Designing a minibinder against a Cytophagia DUF2911 domain-containing protein

The surface covered by this binder had two parts: a largely hydrophobic segment at the target's N-terminus, and a group of loops bearing aromatic, polar and charged side chains. The target was a DUF2911 domain-containing protein from Cytophagia, and the binder was an 86-residue minibinder. Nothing was measured at the bench; all structures and outcomes here were computational predictions.

Target sequence: MKKLIFALLSFISLSVFAQNQASPPATAIQKIGNLNVIVKYYQPSVKGRLVFGTKEQKALVPYGEVWRTGANEATTIELSKDAQIQGQTLAKGTYSVFTIPGPTEWTVIFNKVAKQWGAYSYKADQDVLRVTGKVSESKPTEQFTITLSNTGQLSFIWDKTSVSVYVK

Starting binder sequence: ELFLELDVEPVEFEYVEEIDPDDLLEIFIRFIVRKKDMTEEDWKNLYKFKEELEEYKEEYGQPAKLDIYELENGLIEVQIVVLLPI

Co-folded model of the target and the binder:
């Protein structure tokens, strides 16, 4: 009848936590004309693994699946004014940024529920904008990095992959 | 040890385990309960567990948190995240 909820969590291993490095938080801040943009995210590391690829290849981020675009909490973007992303309007506000990686292009998703852990609560019916960016090759980048230039190039960079979309 | 006991039947319950990029076990728990079904003891246990998660995070430097959201129609959503060694 009544239901009990247990979270029995183990355990202190000797010193293991002191040696595991958490994915650090990062922020990209830029002014593009009169638009102020703040992107907040967490930076996972490659650690000698295949990061983008198919599920059969055992990639950390499988192609075609919705990704939190980093680690821990989903990436967020805050816009001080209405903006154009890849030529499409995104209203002023704060959004979560999910992505769907692909081998030649990514879908970049702006979702109105800004604060989410991972993609566990992601719902497509709360997307406000979806745009695409083409995959290009980057120099090997150990920590996932989001950059934003003063000309509005928003780039997602990890390992040898770079994807850009343009903000104005 | 982290332990939570509530004497309430959830409207929704979700439990997920994943290996995160830092080779830790990421546990995500989300449940929705009716606010009216939460007793004083249930609230006490929930906030005690929230404090235990914050102590775990401070002691071990790994994400651990409990968030409570008030929803419409007298519902409460609870989300729990913790990263554990494997």
């Amino acid at each position: 009848m009544k239901k009990l909820i247990f979270a029995l969590l183990s355990f202190i291993s000797l010193s293991v936590f002191a040696q595991n490095q958490a994915s650090p938080p990062a922020t990209a801040i830029q002014k593009i004309g009169n638009l102020n943009v703040i992107v907040k995210y967490y930076q996972p590391s490659v650690k000698g693994r295949l990061v983008f690829g198919t599920k059969e290849q055992k990639a950390l981020v499988p192609y075609g699946e919705v990704w939190r675009t980093g680690a821990n909490e989903a990436t967020t973007i805050e816009l001080s004014k209405d903006a154009q992303i890849q030529g499409q309007t995104l209203a002023k506000g704060t959004y979560s940024v999910f992505t769907i990686p692909g081998p030649t292009e990514w879908t970049v998703i702006f979702n109105k529920v800004a604060k989410q852990w991972g993609a566990y609560s992601y719902k497509a019916d709360q997307d406000v904008l979806r745009v695409t960016g083409k995959v290009s090759e980057s120099k090997p980048t150990e920590q996932f990095t989001i950059t934003l230039s003063n000309t509005g190039q928003l780039s997602f960079i990890w390992d040898k992959t770079s994807v850009s979309v343009y903000v104005k | 040890e982290l332990f939570l006991e509530l004497d309430v039947e959830p409207v929704e319950f979700e439990y997920v385990e994943e290996i995160d990029p830092d080779d830790l076990l990421e546990i995500f728990i989300r449940f929705i309960v009716r606010k009216k079904d939460m007793t004083e003891e249930d609230w006490k246990n929930l906030y005690k567990f929230k404090e235990e998660l914050e102590e775990y995070k401070e002691e071990y430097g790994q994400p651990a948190k409990l968030d409570i959201y008030e929803l419409e129609n007298g519902l409460i959503e609870v989300q729990i995240v913790v990263l554990l060694p494997i």

In the starting model, the binder's first strand paired with the target's N-terminal strand. Binder Glu26, Phe28 and Val81 were among the residues gathered around target Trp117 and Tyr120, while binder Asp22, Asp23 and Glu26 formed salt bridges with target Lys47, Arg49 and Arg68, respectively. Each candidate carried one swap and was compared with the working design, meaning the best design up to that point.

The first candidate, L4W, was predicted to be neutral and was not kept. Binder Leu4, in the first strand, hydrogen-bonded to target Phe6 from backbone to backbone. Tryptophan preserved that pairing and added packing against Phe6. Elsewhere, binder Asp22 lost its salt bridge to target Lys47 and binder Tyr60 left target Phe17, which may have offset the gain.

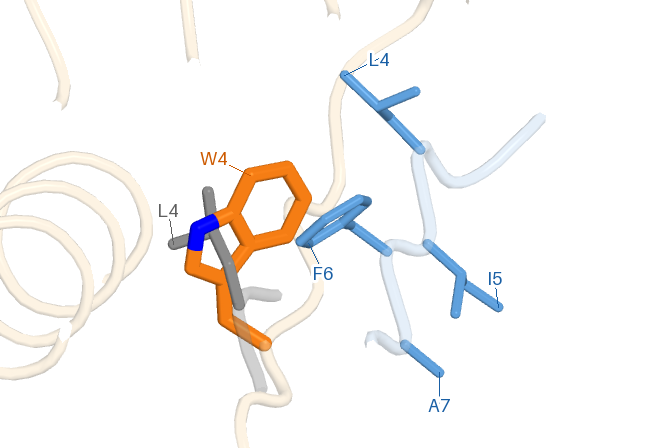
The L4W swap beside target Leu4, Ile5, Phe6 and Ala7, with the old side chain in gray, the new one in orange and target residues in blue. These views use one predicted model apiece and draw its polar contacts as dashes; the text follows the consensus of the predictions, so the two can differ.

E14W, in the second strand, left predicted binding about the same. The glutamate had only grazed target Tyr120, and the tryptophan found no consistent partner on the target. Placing one aromatic ring near another did not ensure that they packed, and the starting sequence remained the working design.

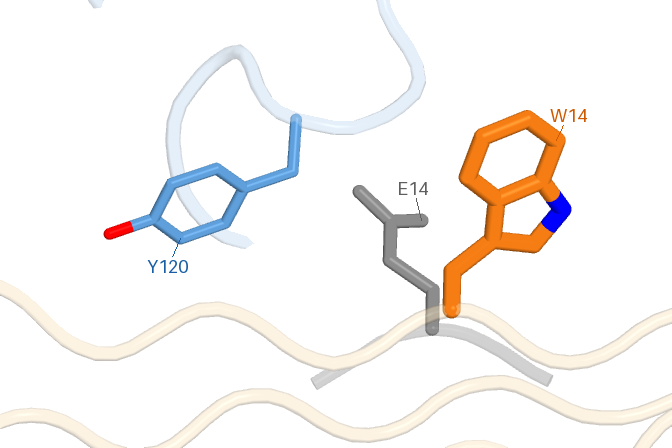
The E14W swap, shown with target Tyr120.

F3L was predicted to be harmless, though it offered no advantage and was set aside. Phenylalanine at this first-strand position made marginal contact with target Phe6 and Ala7, whereas leucine settled against Ala7. A small hydrophobic contact with an alanine apparently counted for little.

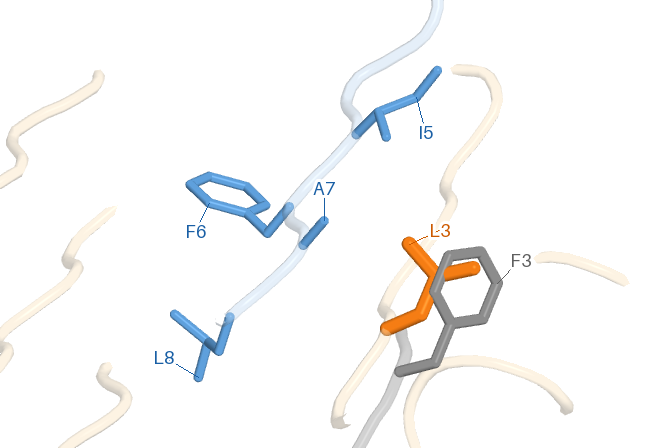
The F3L swap alongside target Ile5, Phe6, Ala7 and Leu8.

The V81L candidate underperformed in silico and was dropped. Binder Val81, in the fifth strand, had rested against target Trp117. With leucine there, the binder could not be placed reliably on the target, so no new contacts could be read. Valine's compact, beta-branched side chain generally suits strands, and it may have fitted this site better than the longer leucine.

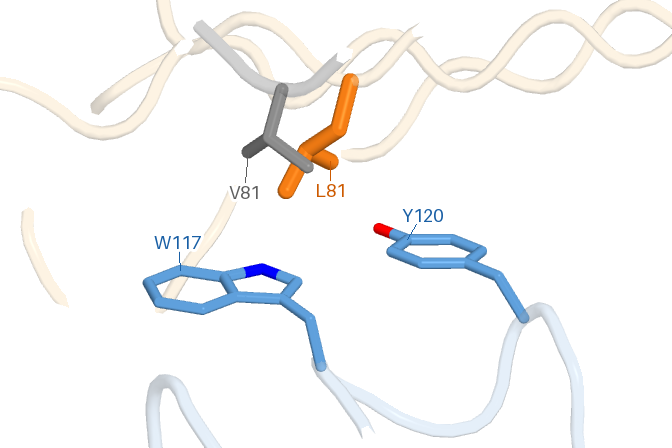
The V81L swap with target Trp117 and Tyr120.

E14M was predicted to improve binding greatly, and this candidate became the working design. Methionine, like the glutamate before it, only brushed target Tyr120, and the gain elsewhere was packing between binder Asp22 and target Gln21. These contacts did not explain so large an effect. Nor was removal of the negative charge a sufficient reason, since tryptophan had removed it too without benefit.

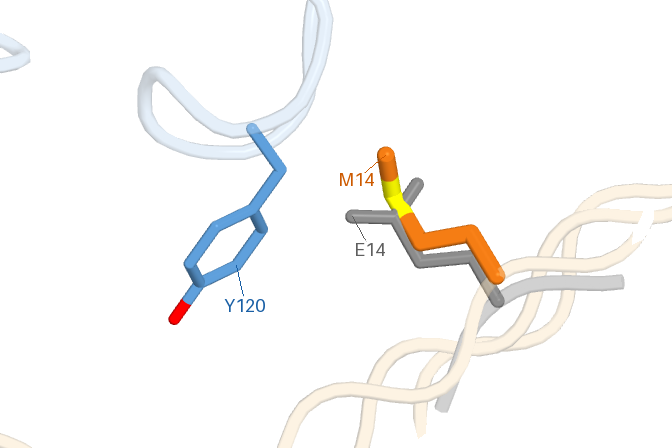
The E14M swap near target Tyr120.

With L2F, in the first strand, predicted binding was weaker, so leucine stayed. Both residues paired with the backbone of target Leu8 and packed against it. Binder Val8 gained a backbone hydrogen bond to target Lys2, while binder Asp22 lost its packing against target Gln21. The bulkier ring may have sat less comfortably, but the local contacts showed no clear cause.

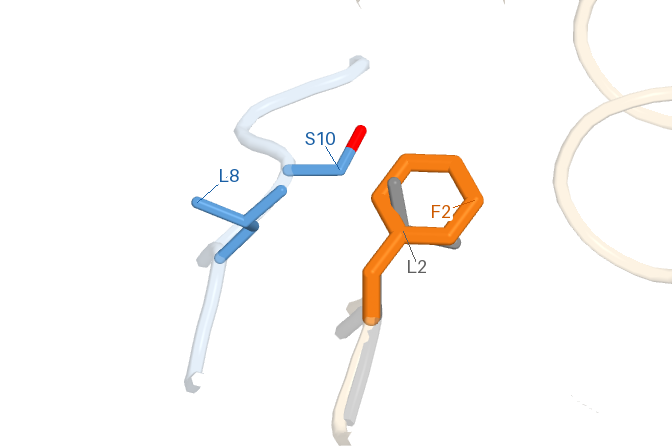
The L2F swap beside target Leu8 and Ser10.

L83P, in the fifth strand, was predicted to be neutral and was not carried forward. Leucine had lightly touched target Asn72 and Trp117, and proline made similarly faint contact with target Phe17. Binder Pro21, Leu24 and Tyr56 gained packing against target Ala71, Phe17 and Ile12, respectively. Binder Lys65 lost both its salt bridge to target Glu73 and its unfavorable proximity to target Lys115. Proline usually disrupts strands, but here the gains and losses may have balanced.

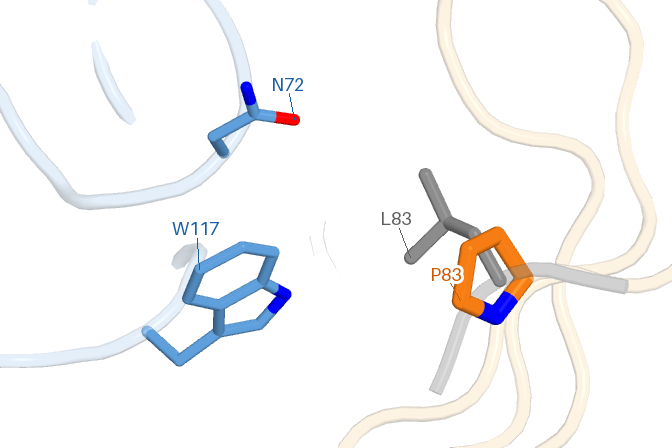
The L83P swap with target Asn72 and Trp117.

V81F was predicted to be strongly deleterious, and valine was retained. Phenylalanine still lay against target Trp117, and binder Leu24, Gln62 and Pro63 gained contacts with target Ala22. The salt bridge from binder Lys65 to target Glu73 disappeared, although L83P had shed it without a net penalty. Since both larger residues tried at position 81 fared poorly, limited room beside the target tryptophan was the more plausible reading.

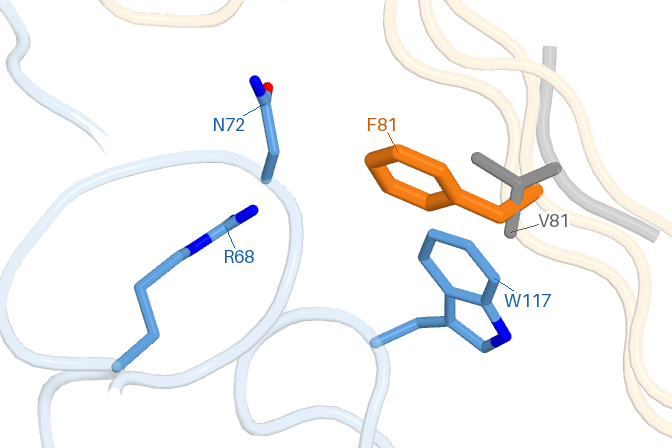
The V81F swap among target Arg68, Asn72 and Trp117.

F28Y, in the third strand, was predicted to impair binding and was discarded. Tyrosine kept the phenylalanine's packing against target Trp117 and Tyr120 and added a hydrogen bond to target Ser121. Other binder residues also gained packing against target Ala22 and Trp117, so the contacts alone did not account for the outcome. One possibility was that partly burying the hydroxyl cost more in lost hydration than the new bond repaid.

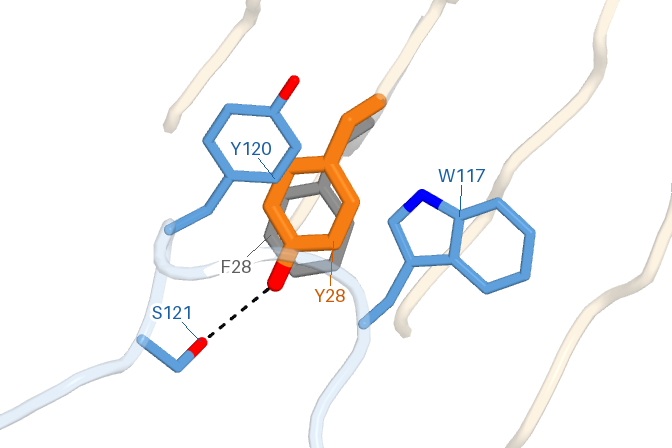
The F28Y swap with target Trp117, Tyr120 and Ser121.

The P21E candidate outperformed the working design in silico by a wide margin. Proline, in the loop between the binder's second and third strands, had packed against target Pro44 and hydrogen-bonded through its backbone to target Arg49. Glutamate kept these contacts and reached further into the target, packing against Leu60, Arg68 and Ala71, hydrogen-bonding to Trp67 and forming a salt bridge with Arg68. Its methylene groups appeared to suit the nonpolar surroundings while delivering a carboxylate to polar partners.

Elsewhere, binder Met14 and Leu24 gained packing against target Tyr120 and Ala22, respectively, and binder Val8 paired with the backbone of target Lys2. Binder Glu18 lost its hydrogen bond to target Tyr120. The working design now carried E14M/P21E.

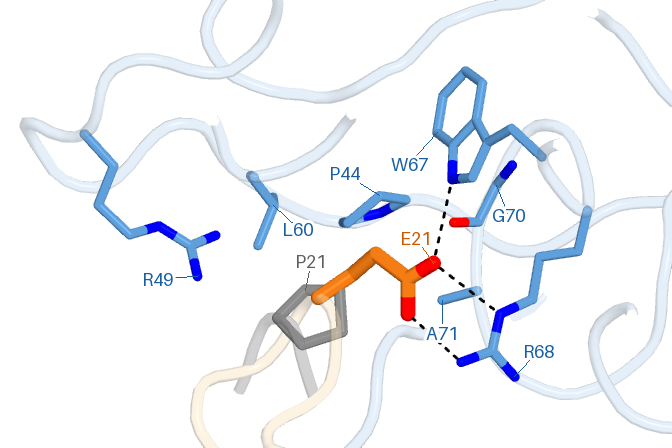
The P21E swap among target Pro44, Arg49, Leu60, Trp67, Arg68 and Ala71.

Q62Y made little difference to predicted binding and was not adopted. The glutamine, in a binder loop, hydrogen-bonded to the backbone of target Asn20 and Ala22 and lay against target Gln21. Tyrosine retained only the bond to Asn20, and binder Glu5 lost its packing against target Lys3. The missing contacts seemed dispensable.

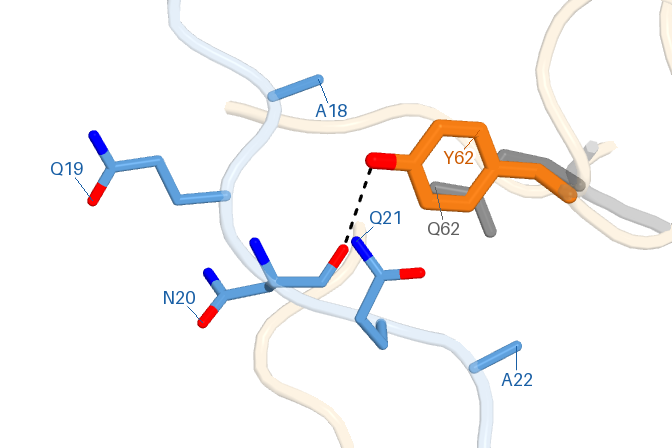
The Q62Y swap beside the target segment from Ala18 to Ala22.

E21L was predicted to be harmful, and glutamate stayed. Leucine preserved the packing against target Pro44 and Leu60 and the backbone hydrogen bond to target Arg49, but gave up the contacts with target Trp67, Arg68 and Ala71. Among other shifts, binder Leu24 came away from target Asn20 and Ala22. Hydrophobic bulk apparently could not replace the carboxylate's hydrogen bond and salt bridge.

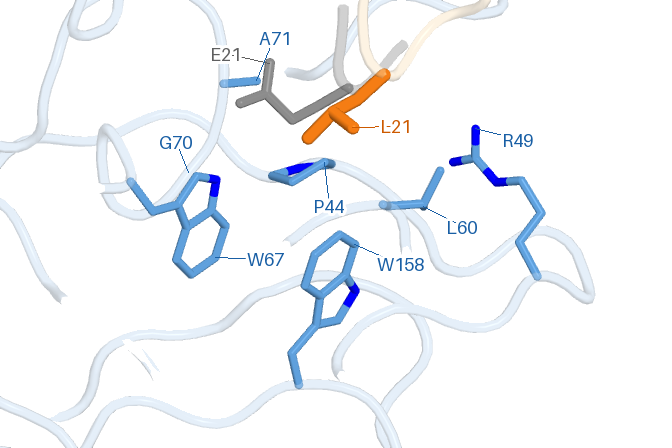
The E21L swap among target Pro44, Arg49, Leu60, Trp67 and Ala71.

E1M, at the binder's N-terminus, performed on a par with the working design in silico and was not kept. Methionine lay against target Leu9 as glutamate had, and binder Glu18 regained its hydrogen bond to target Tyr120. A more hydrophobic partner for Leu9 brought no evident reward.

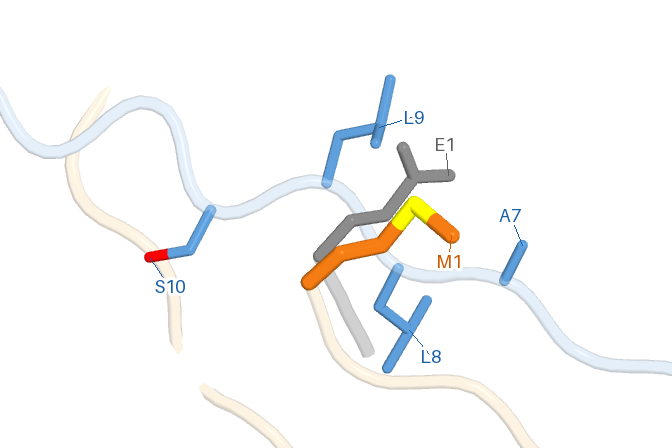
The E1M swap with target Ala7, Leu8, Leu9 and Ser10.

E1G was predicted to be harmless, leaving the working design unchanged. Without a side chain, the residue lost its packing against target Leu9 and merely skimmed target Leu8 and Ser10. Binder Tyr56 gained contact with target Ile12, while binder Asp7 lost contact with target Met1. The similar showing of glutamate, methionine and glycine suggested that this terminal side chain contributed little.

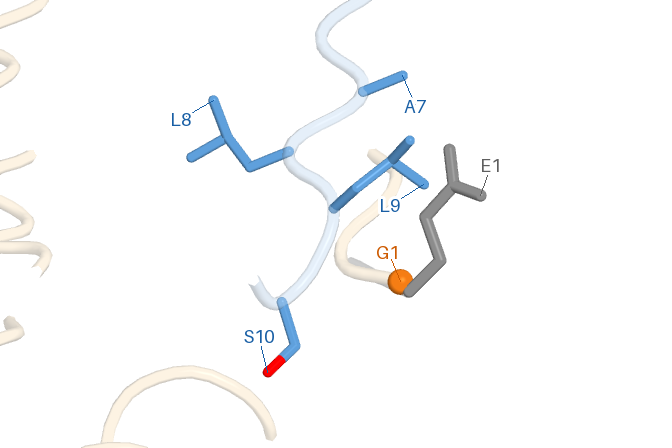
The E1G swap beside the target segment from Ala7 to Ser10.

For L84Y, in the fifth strand, the predicted effect was neutral, and the swap was left out. Leucine had no lasting contact with the target, whereas tyrosine packed against target Leu9 and hydrogen-bonded to its backbone. However, binder Glu1 lost its own packing against Leu9, and binder Val82 left target Leu8. The candidate seemed to trade old contacts for new ones of similar worth.

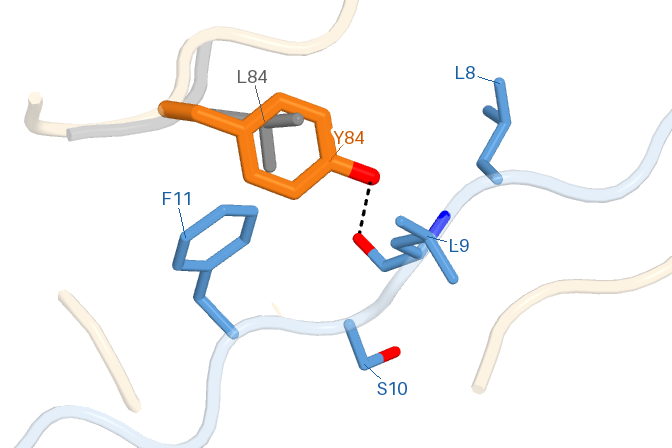
The L84Y swap with target Leu8, Leu9, Ser10 and Phe11.

With E21D, predicted binding was much weaker, and the candidate was rejected. Aspartate kept the contacts with target Pro44, Arg49 and Leu60 but lost those with target Trp67, Arg68 and Ala71. Among the changes elsewhere, binder Met14 and Leu24 lost their packing against target Tyr120 and Ala22. Being one methylene shorter than glutamate, aspartate probably could not reach the polar partners. It may also have left an unpaired charge in nonpolar surroundings, which would fit a larger penalty than leucine's.

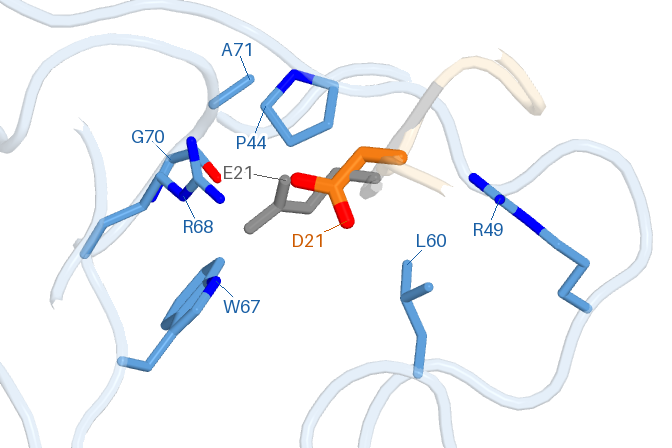
The E21D swap among target Pro44, Arg49, Leu60, Trp67, Arg68 and Ala71.

The best design overall was E14M/P21E. It far outperformed the starting binder in silico, and its interface was predicted with confidence.

Final binder sequence: ELFLELDVEPVEFMYVEEIDEDDLLEIFIRFIVRKKDMTEEDWKNLYKFKEELEEYKEEYGQPAKLDIYELENGLIEVQIVVLLPI

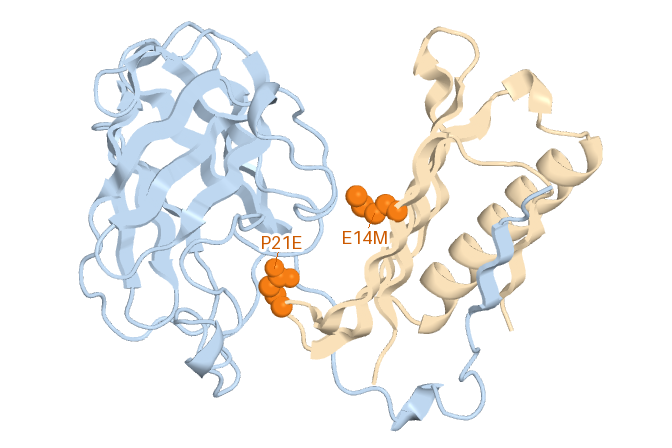
The whole final complex, with the target in pale blue, the binder in pale orange and the side chains changed by E14M/P21E as orange spheres.

Against this target, the predictions most clearly favored glutamate at binder position 21, which appeared to combine the reach and charge needed to engage target Trp67 and Arg68. They also favored methionine at position 14, near target Tyr120, though the reason remained unclear. Around target Trp117 and Tyr120, they preferred a compact valine at binder position 81 and a phenylalanine at 28. Binder Glu26, which bonded to both aromatics and to target Arg68, was never varied, nor were binder Asp22 and Asp23, so their roles rested on modelled contacts alone. Along the target's N-terminal strand, the interface used backbone pairing through binder positions 2, 4, 6 and 8, with leucine preferred to phenylalanine at position 2.

The predictions argued against enlarging binder residue 81, adding a hydroxyl at 28, and shortening or neutralizing the glutamate at 21. Binder positions 1, 3, 4, 62, 83 and 84 tolerated the swaps tried, but added contacts there brought no predicted gain in binding.